Review of a minibinder against a Panicoideae hydrolase domain protein

The target was haloacid dehalogenase-like hydrolase domain-containing protein 1A isoform 1, from Panicoideae.

Target sequence: MYAKCWSTREAWMVFQQMLERDIIVWNAMIMGLGMIGHEKIAFVLVGQMKNSGVKLNDNTFIGLLCSCTHTSLVNDGRRYFHNMTHVYSISPRIEHYGCMVDLLSRAGLLEEAHQLIGDMPMLANAVVWGARLGGCKIHRNADLAEYVLKQLTRLEPWNSGNYVMLSNIYSNSGRWEDAAKLRLEMKAKGIEKVAASSWVELDDKVHKFYVGDDSHPLSDKIYAKLDELGHGIPCRLSP

Starting binder sequence: SDEETLRRLARALRREESVEELIEIVYEWLRIWPRAGTPRVREMSRELAKEIAYKILETARERMRQ

Co-folded model of the target and the binder:
């Protein structure tokens, strides 16, 4: 064993840096396991994190909520979302609300998702409304989808996909005058018809929201941080 | 020994895998982590954890490319 004389302060500082690197590694495993559909072991990892003295942070809870969303574990998601504030004193960010809205919407709990958006301490963005819209599509709730799409057209007036989906809702319910009025609104605003699937585009925006901003999937950000651990200068995952 | 087990898990991880094999490696690693008593075993366990995390994320990225 190579022995070194360190001051107590130096040893403590090195130990704290190792704990922070451990958080990054644990969060990466939790997120990745949830994304590949093995959420049970992600939950076991969280238990071992706690037993090992590794602190949970906001990114840990993104991974946990993502795991619940992929597997439709609504009760577990509600528990983790509640506990992050009430047990761990971590204020949910818009990303955590987005995960919960997506989970509730996919499970058909569309009124609960709506109430959660109303309870958010910040304004819902297009990604949060998009997650709710995905649930409306899955559960064929045309009236709620119309309401959500009206919010999306206000937030993203340039996004023709929202207008096309709203027009399709009107046409499918025989509301031809509403569909025609909407298409005239698109033309007056200079919005060109999009040929590509608007639901595919919307799902992609929801996924990017889970990764913190609009440019990179969360897995790519975590992967970059793991690479930086090999260089000896840790870079914490940014929201 | 835990050291020998960690070496075996590292070899298994590099060799290959189904997702099922990856999950079993994670479970075996989890059994060692709480009792990593020497600095050497602790460091080997941390390095293996990093390799496991890379493999998990790569697997997840491959599934998302569909």
């Amino acid at each position: 064993m190579y022995a070194k004389c360190w001051s107590t302060r130096e040893a403590w500082m090195v130990f704290q840096q190792m704990l922070e690197r451990d958080i990054i590694v644990w969060n990466a495993m939790i997120m990745g396991l949830g994304m590949i559909g093995h959420e049970k072991i992600a939950f076991v990892l969280v238990g071992q994190m706690k037993n090992s003295g590794v602190k949970l942070n906001d990114n840990t809870f993104i991974g946990l909520l993502c795991s619940c969303t992929h597997t439709s574990l609504v009760n577990d998601g509600r528990r983790y979302f509640h506990n992050m504030t009430h047990v761990y004193s971590i204020s949910p960010r818009i990303e955590h609300y987005g995960c919960m809205v997506d989970l509730l919407s996919r499970a058909g709990l569309l009124e609960e998702a709506h109430q959660l958006i109303g309870d958010m301490p910040m304004l819902a963005n297009a990604v949060v409304w998009g997650a709710r819209l995905g649930g409306c599509k899955i559960h064929r709730n045309a009236d709620l989808a119309e309401y959500v799409l009206k919010q999306l057209t206000r937030l993203e007036p340039w996004n023709s996909g929202n207008y096309v989906m709203l027009s399709n809702i009107y046409s499918n319910s025989g509301r031809w005058e509403d569909a025609a009025k909407l298409r005239l609104e698109m033309k007056a605003k200079g919005i060109e018809k999009v040929a590509a699937s608007s639901w595919v585009e919307l799902d992609d925006k929801v996924h990017k929201f889970y990764v913190g901003d609009d440019s990179h999937p969360l897995s790519d950000k975590i992967y970059a941080k793991l690479d930086e651990l090999g260089h000896g200068i840790p870079c914490r995952l940014s929201p | 020994s835990d050291e020998e087990t960690l070496r075996r898990l590292a070899r298994a991880l590099r060799r290959e895998e189904s997702v099922e094999e990856l999950i079993e490696i994670v479970y075996e690693w989890l059994r060692i982590w709480p009792r990593a008593g020497t600095p050497r075993v602790r460091e080997m366990s941390r390095e293996l954890a990093k390799e496991i995390a890379y493999k998990i994320l790569e697997t997840a990225r491959e599934r998302m490319r569909q």

All structures and binding outcomes here are in silico predictions, not measurements.

1. The first candidate carried R46K in binder helix 3, where Arg46 formed a salt bridge with target Asp22. It ranked lower than the starting design, which remained the baseline. No reliable pose emerged. Lysine kept the positive charge, so charge alone apparently did not satisfy this position.

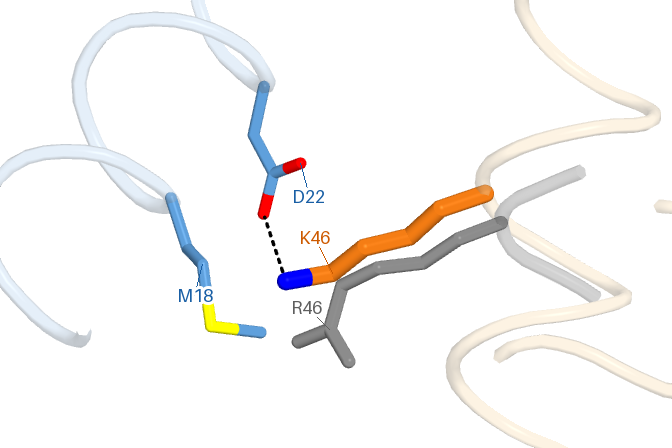
R46K near target Met18 and Asp22, with the old side chain gray, the new one orange and target residues blue. Each close-up shows one of several predicted models, with close polar atoms joined by dashes; the text counts only contacts that most of the models share.

2. L57I altered a helix 3 leucine that rested against target Ile222 and Tyr223. The mutation was predicted to diminish binding. The binder could not be placed with confidence, perhaps because isoleucine branches closer to the backbone and fitted this hydrophobic patch less well.

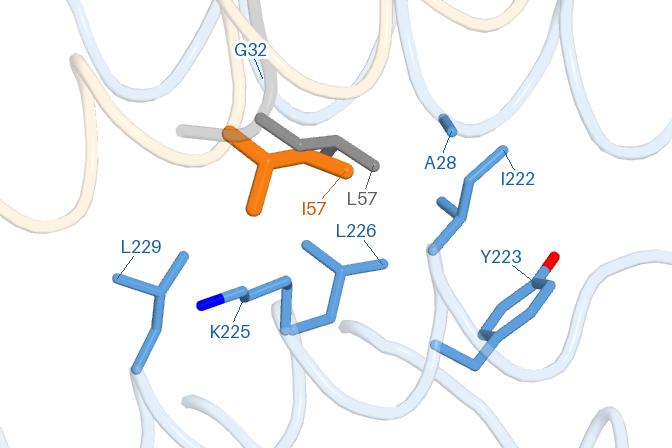
L57I among target Ala28, Ile222, Tyr223 and Leu226.

3. I56L made the opposite exchange next door, where binder Ile56 touched target Met29, Gly32 and Leu33. This was a predicted gain and became the baseline. Leu56 kept the same partners, while the pose shifted and binder Val26 and Leu30 left target Ile41. Leucine may have sat more comfortably in the binder helix and against the shallow surface at target Gly32.

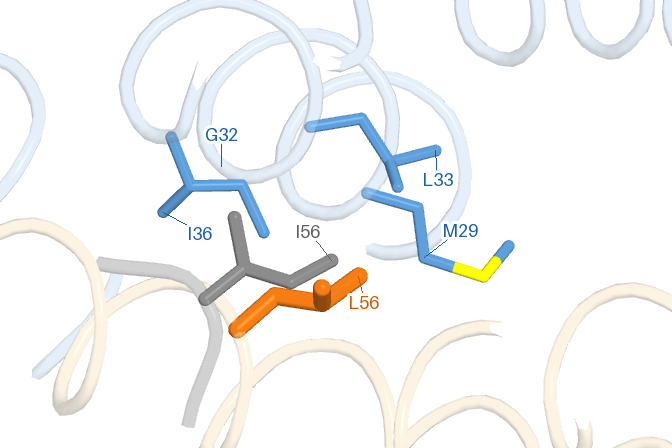
I56L facing target Met29, Gly32, Leu33 and Ile36.

4. L56M replaced that new leucine, which lay against target Met29, Gly32 and Leu33. The calculation strongly disfavored it and gave no dependable pose. Methionine is also hydrophobic, so the site probably depended on a compact, branched shape.

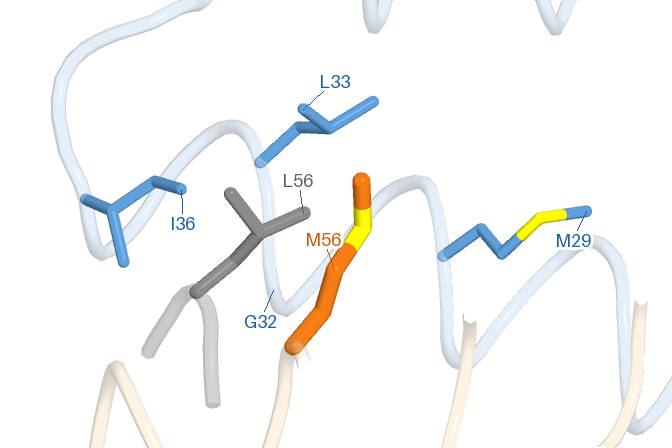
L56M beside target Met29, Gly32, Leu33 and Ile36.

5. P34M changed a binder loop proline that only grazed target Gln48. A large predicted loss followed, with the binding mode unresolved. So slight a contact did not explain the result, though proline's rigidity may have helped position the flanking helices.

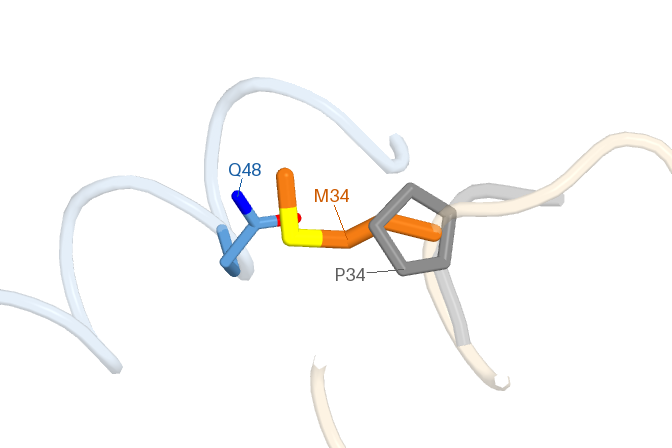
P34M near target Gln48, overlaid on the baseline pose.

6. This candidate combined I52F, L56R and R63Y in helix 3. Binder Ile52 had contacted target Met29, binder Leu56 the patch around target Gly32, and binder Arg63 target Ile36. It ranked far lower and had no trustworthy pose. Placing a charge on the nonpolar patch was a plausible cause, but the mutations were not tested separately.

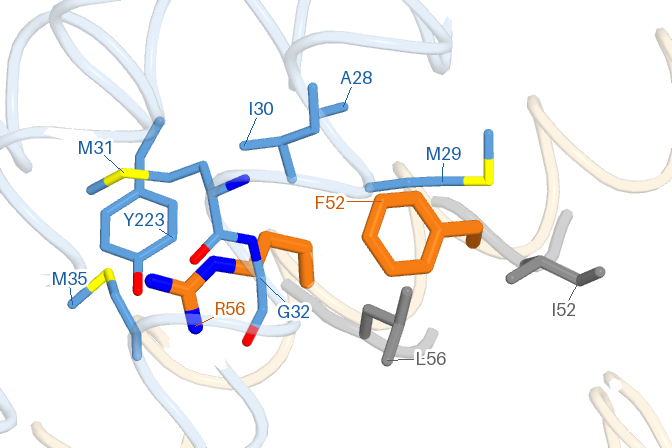
L56R and I52F overlaid on the baseline pose, near target Met29, Gly32 and Met35.

7. L30F, R46L and M64F came together. Leu30 in binder helix 2 had touched target Leu45 and Gln48, while binder Arg46 paired with target Asp22 and binder Met64 met target Met35. The set was predicted to be very harmful. No convincing complex was obtained. The aromatic rings may have crowded the interface, although no single mutation could be blamed.

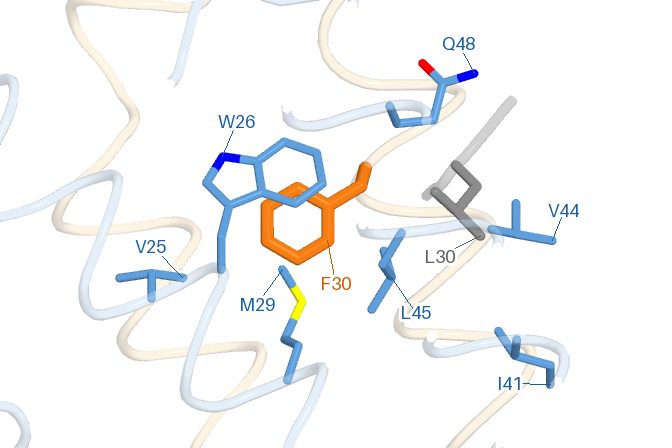
L30F overlaid on the baseline pose, among target Trp26, Ile41, Val44, Leu45 and Gln48.

8. M64R, near the end of helix 3, replaced the methionine lying against target Met35. It was predicted to boost binding and was carried forward. Arg64 merely brushed target Asp213, but binder Ala10, Met44 and Glu47 all gained contact with target Leu237. The benefit may have come from that distant packing or from general attraction to the acidic target loop around Asp213.

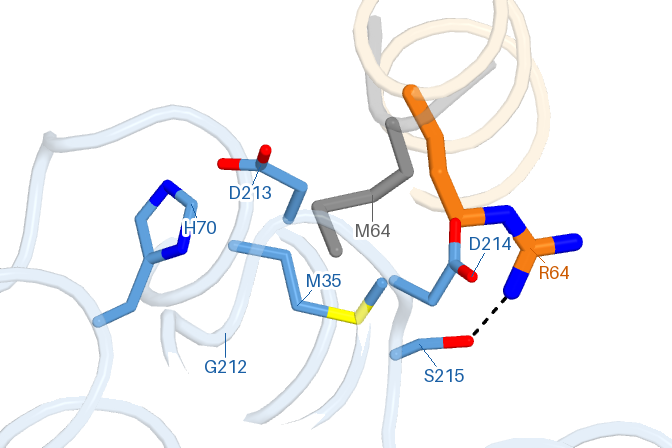
M64R with target Met35, His70, Asp213 and Asp214.

9. R61I changed a helix 3 arginine that had no persistent target partner in the baseline. The candidate ranked lower. In a shifted pose, binder Ile61 reached target Trp6 and binder Leu57 reached target Ala28. However, binder Ala10 and Met44 left target Leu237, and binder Arg46 lost its packing against target Asp22. The new hydrophobic contacts apparently did not repay those losses.

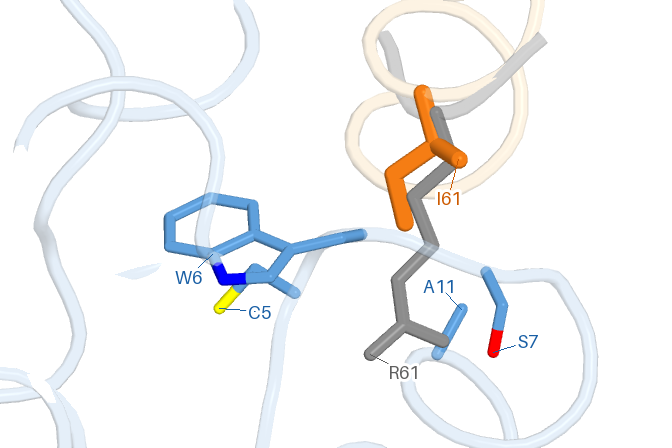
R61I near target Cys5 and Trp6, with the baseline binder overlaid on the candidate's pose.

10. I23S altered a helix 2 isoleucine that nestled against target His38 and Ile41. The predicted loss was large, and the binder's placement became uncertain. Small, polar serine probably could not supply the hydrophobic bulk needed there.

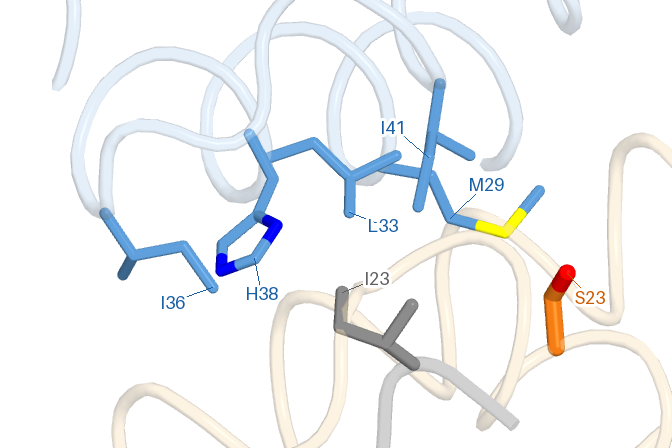
I23S overlaid on the baseline pose, near target His38 and Ile41.

11. R46M and Y54R were combined with the reversion R64M, all in helix 3. Binder Arg46 had paired with target Asp22, and binder Arg64 had skimmed target Asp213. Binder Tyr54 had leaned on target Tyr223 and Leu226 and hydrogen-bonded to Asp227. The calculation favored this candidate, making it the baseline. Binder Arg54 formed a salt bridge with target Asp227 and hydrogen bonds to His231 and the backbone of Leu226 and Gly230. Binder Met46 lay against target Asp22 and Val25. Binder Met64 contacted target Met35, His70 and Val211, and its backbone hydrogen-bonded to His207. Elsewhere, binder Leu30 traded target Gln48 for Val44, binder Lys50 and Leu57 gained target Leu229 and Ala28 respectively, and binder Ile52 left target Met29. Arginine seemed well suited to the acid and exposed carbonyls at the end of a target helix, but its share of the gain was not isolated.

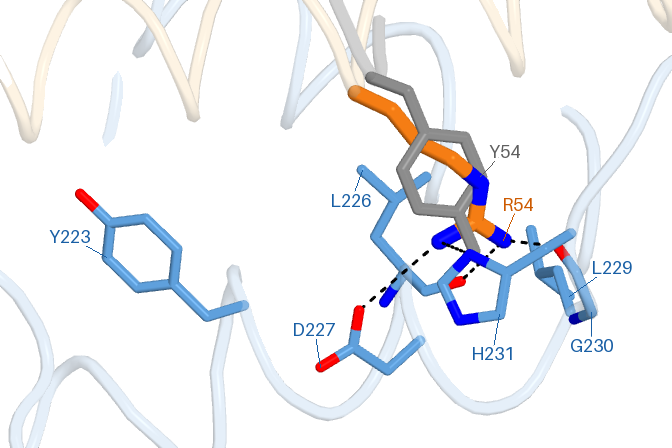
Y54R with target Leu226, Asp227, Gly230 and His231.

12. L6K changed a helix 1 leucine in only marginal contact with target Leu237. It was predicted to diminish binding sharply, and no reliable pose was found. The contacts offered little explanation; the leucine may instead have stabilized the binder's own fold.

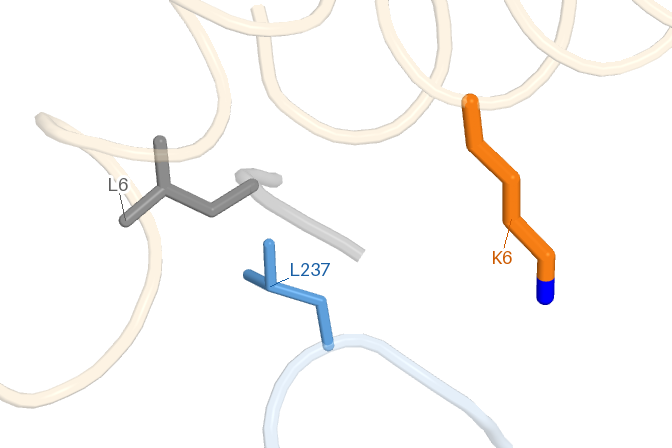
L6K near target Leu237, overlaid on the baseline pose.

13. M46Y, A53N and L56I all fell in helix 3. Binder Met46 had touched target Asp22 and Val25, binder Ala53 target Ala28, Met29 and Leu226, and binder Leu56 the patch around target Gly32. The combination was strongly disfavored and left the pose undetermined. L56I undid an earlier predicted gain, and asparagine may have been too large and polar for alanine's niche, but the individual effects remained unknown.

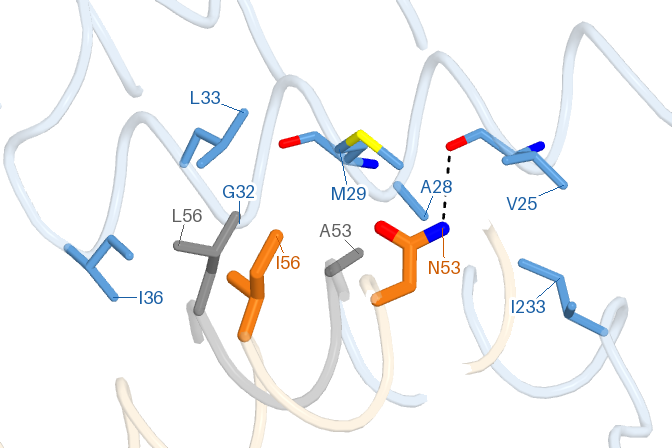
L56I and A53N among target Ala28, Met29, Gly32 and Leu33.

14. This candidate carried M46R, R54F and R63M. Binder Met46 had rested on target Asp22 and Val25, binder Arg54 had held the polar network around target Asp227, and binder Arg63 had touched target Ile36 and hydrogen-bonded to its backbone. The result was a predicted loss. Binder Arg46 regained its salt bridge, but Phe54 found no stable partner and Met63 kept only the packing. Binder Ile52 regained target Met29, while binder Leu30 lost target Val44 and binder Glu43 lost target Arg21 and Arg236. The missing polar bonds probably outweighed the restored one.

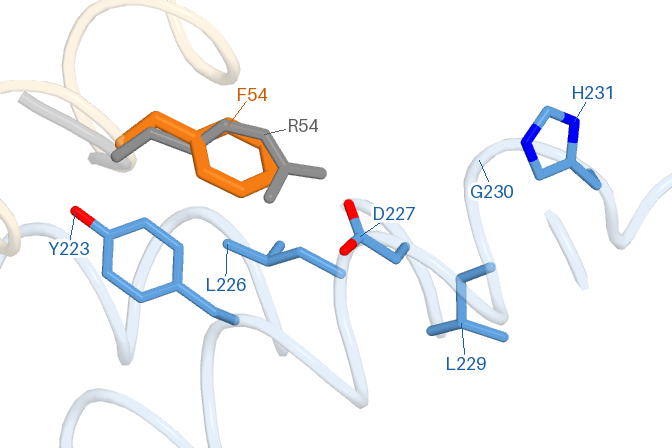
R54F with target Leu226, Asp227, Gly230 and His231.

15. K50L replaced a helix 3 lysine that lay against target Val25 and Leu229 and hydrogen-bonded to the latter's backbone. It was predicted to be harmless but brought no clear gain, so the baseline stood. Leu50 kept both packing partners and added target Leu226, which binder Ala53 lost, and other contacts along the helix were reshuffled. Extra hydrophobic packing may have offset the lost hydrogen bonding.

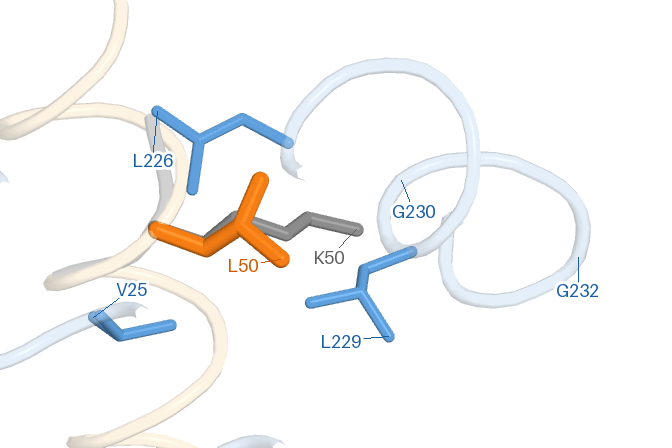
K50L beside target Val25, Leu226 and Leu229.

The best design was candidate 11, which differed from the start by R46M, Y54R and I56L. It ranked far higher than the starting design and had a confidently predicted interface.

Final binder sequence: SDEETLRRLARALRREESVEELIEIVYEWLRIWPRAGTPRVREMSMELAKEIARKLLETARERMRQ

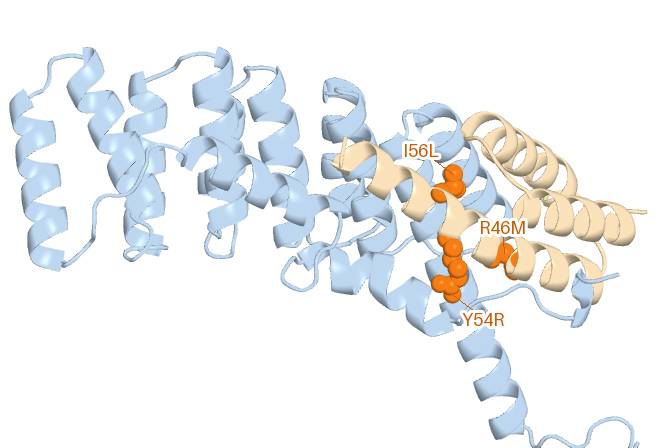
The final complex, with the target pale blue, the binder pale orange and the side chains from R46M, Y54R and I56L as orange spheres.

The predictions favored a binder whose helix 3 laid closely fitted nonpolar side chains along the target. Leucine was preferred at binder position 56, over target Met29, Gly32 and Leu33, and at position 57, against target Ile222 and Tyr223. Hydrophobic bulk at binder position 23 covered target His38 and Ile41. On evidence from combined mutations only, the predictions also favored a small binder Ala53, Met46 beside target Val25, and binder arginines at 54 and 63 that reached the target backbone. Binder position 50 accepted lysine or leucine, and both arginine and methionine at 64 appeared in favored candidates. The calculation disfavored lysine at binder position 46, isoleucine at 61, serine at 23 and even conservative replacements of Leu56 or Leu57. It also favored keeping binder Leu6 and Pro34, despite their minimal contact with the target.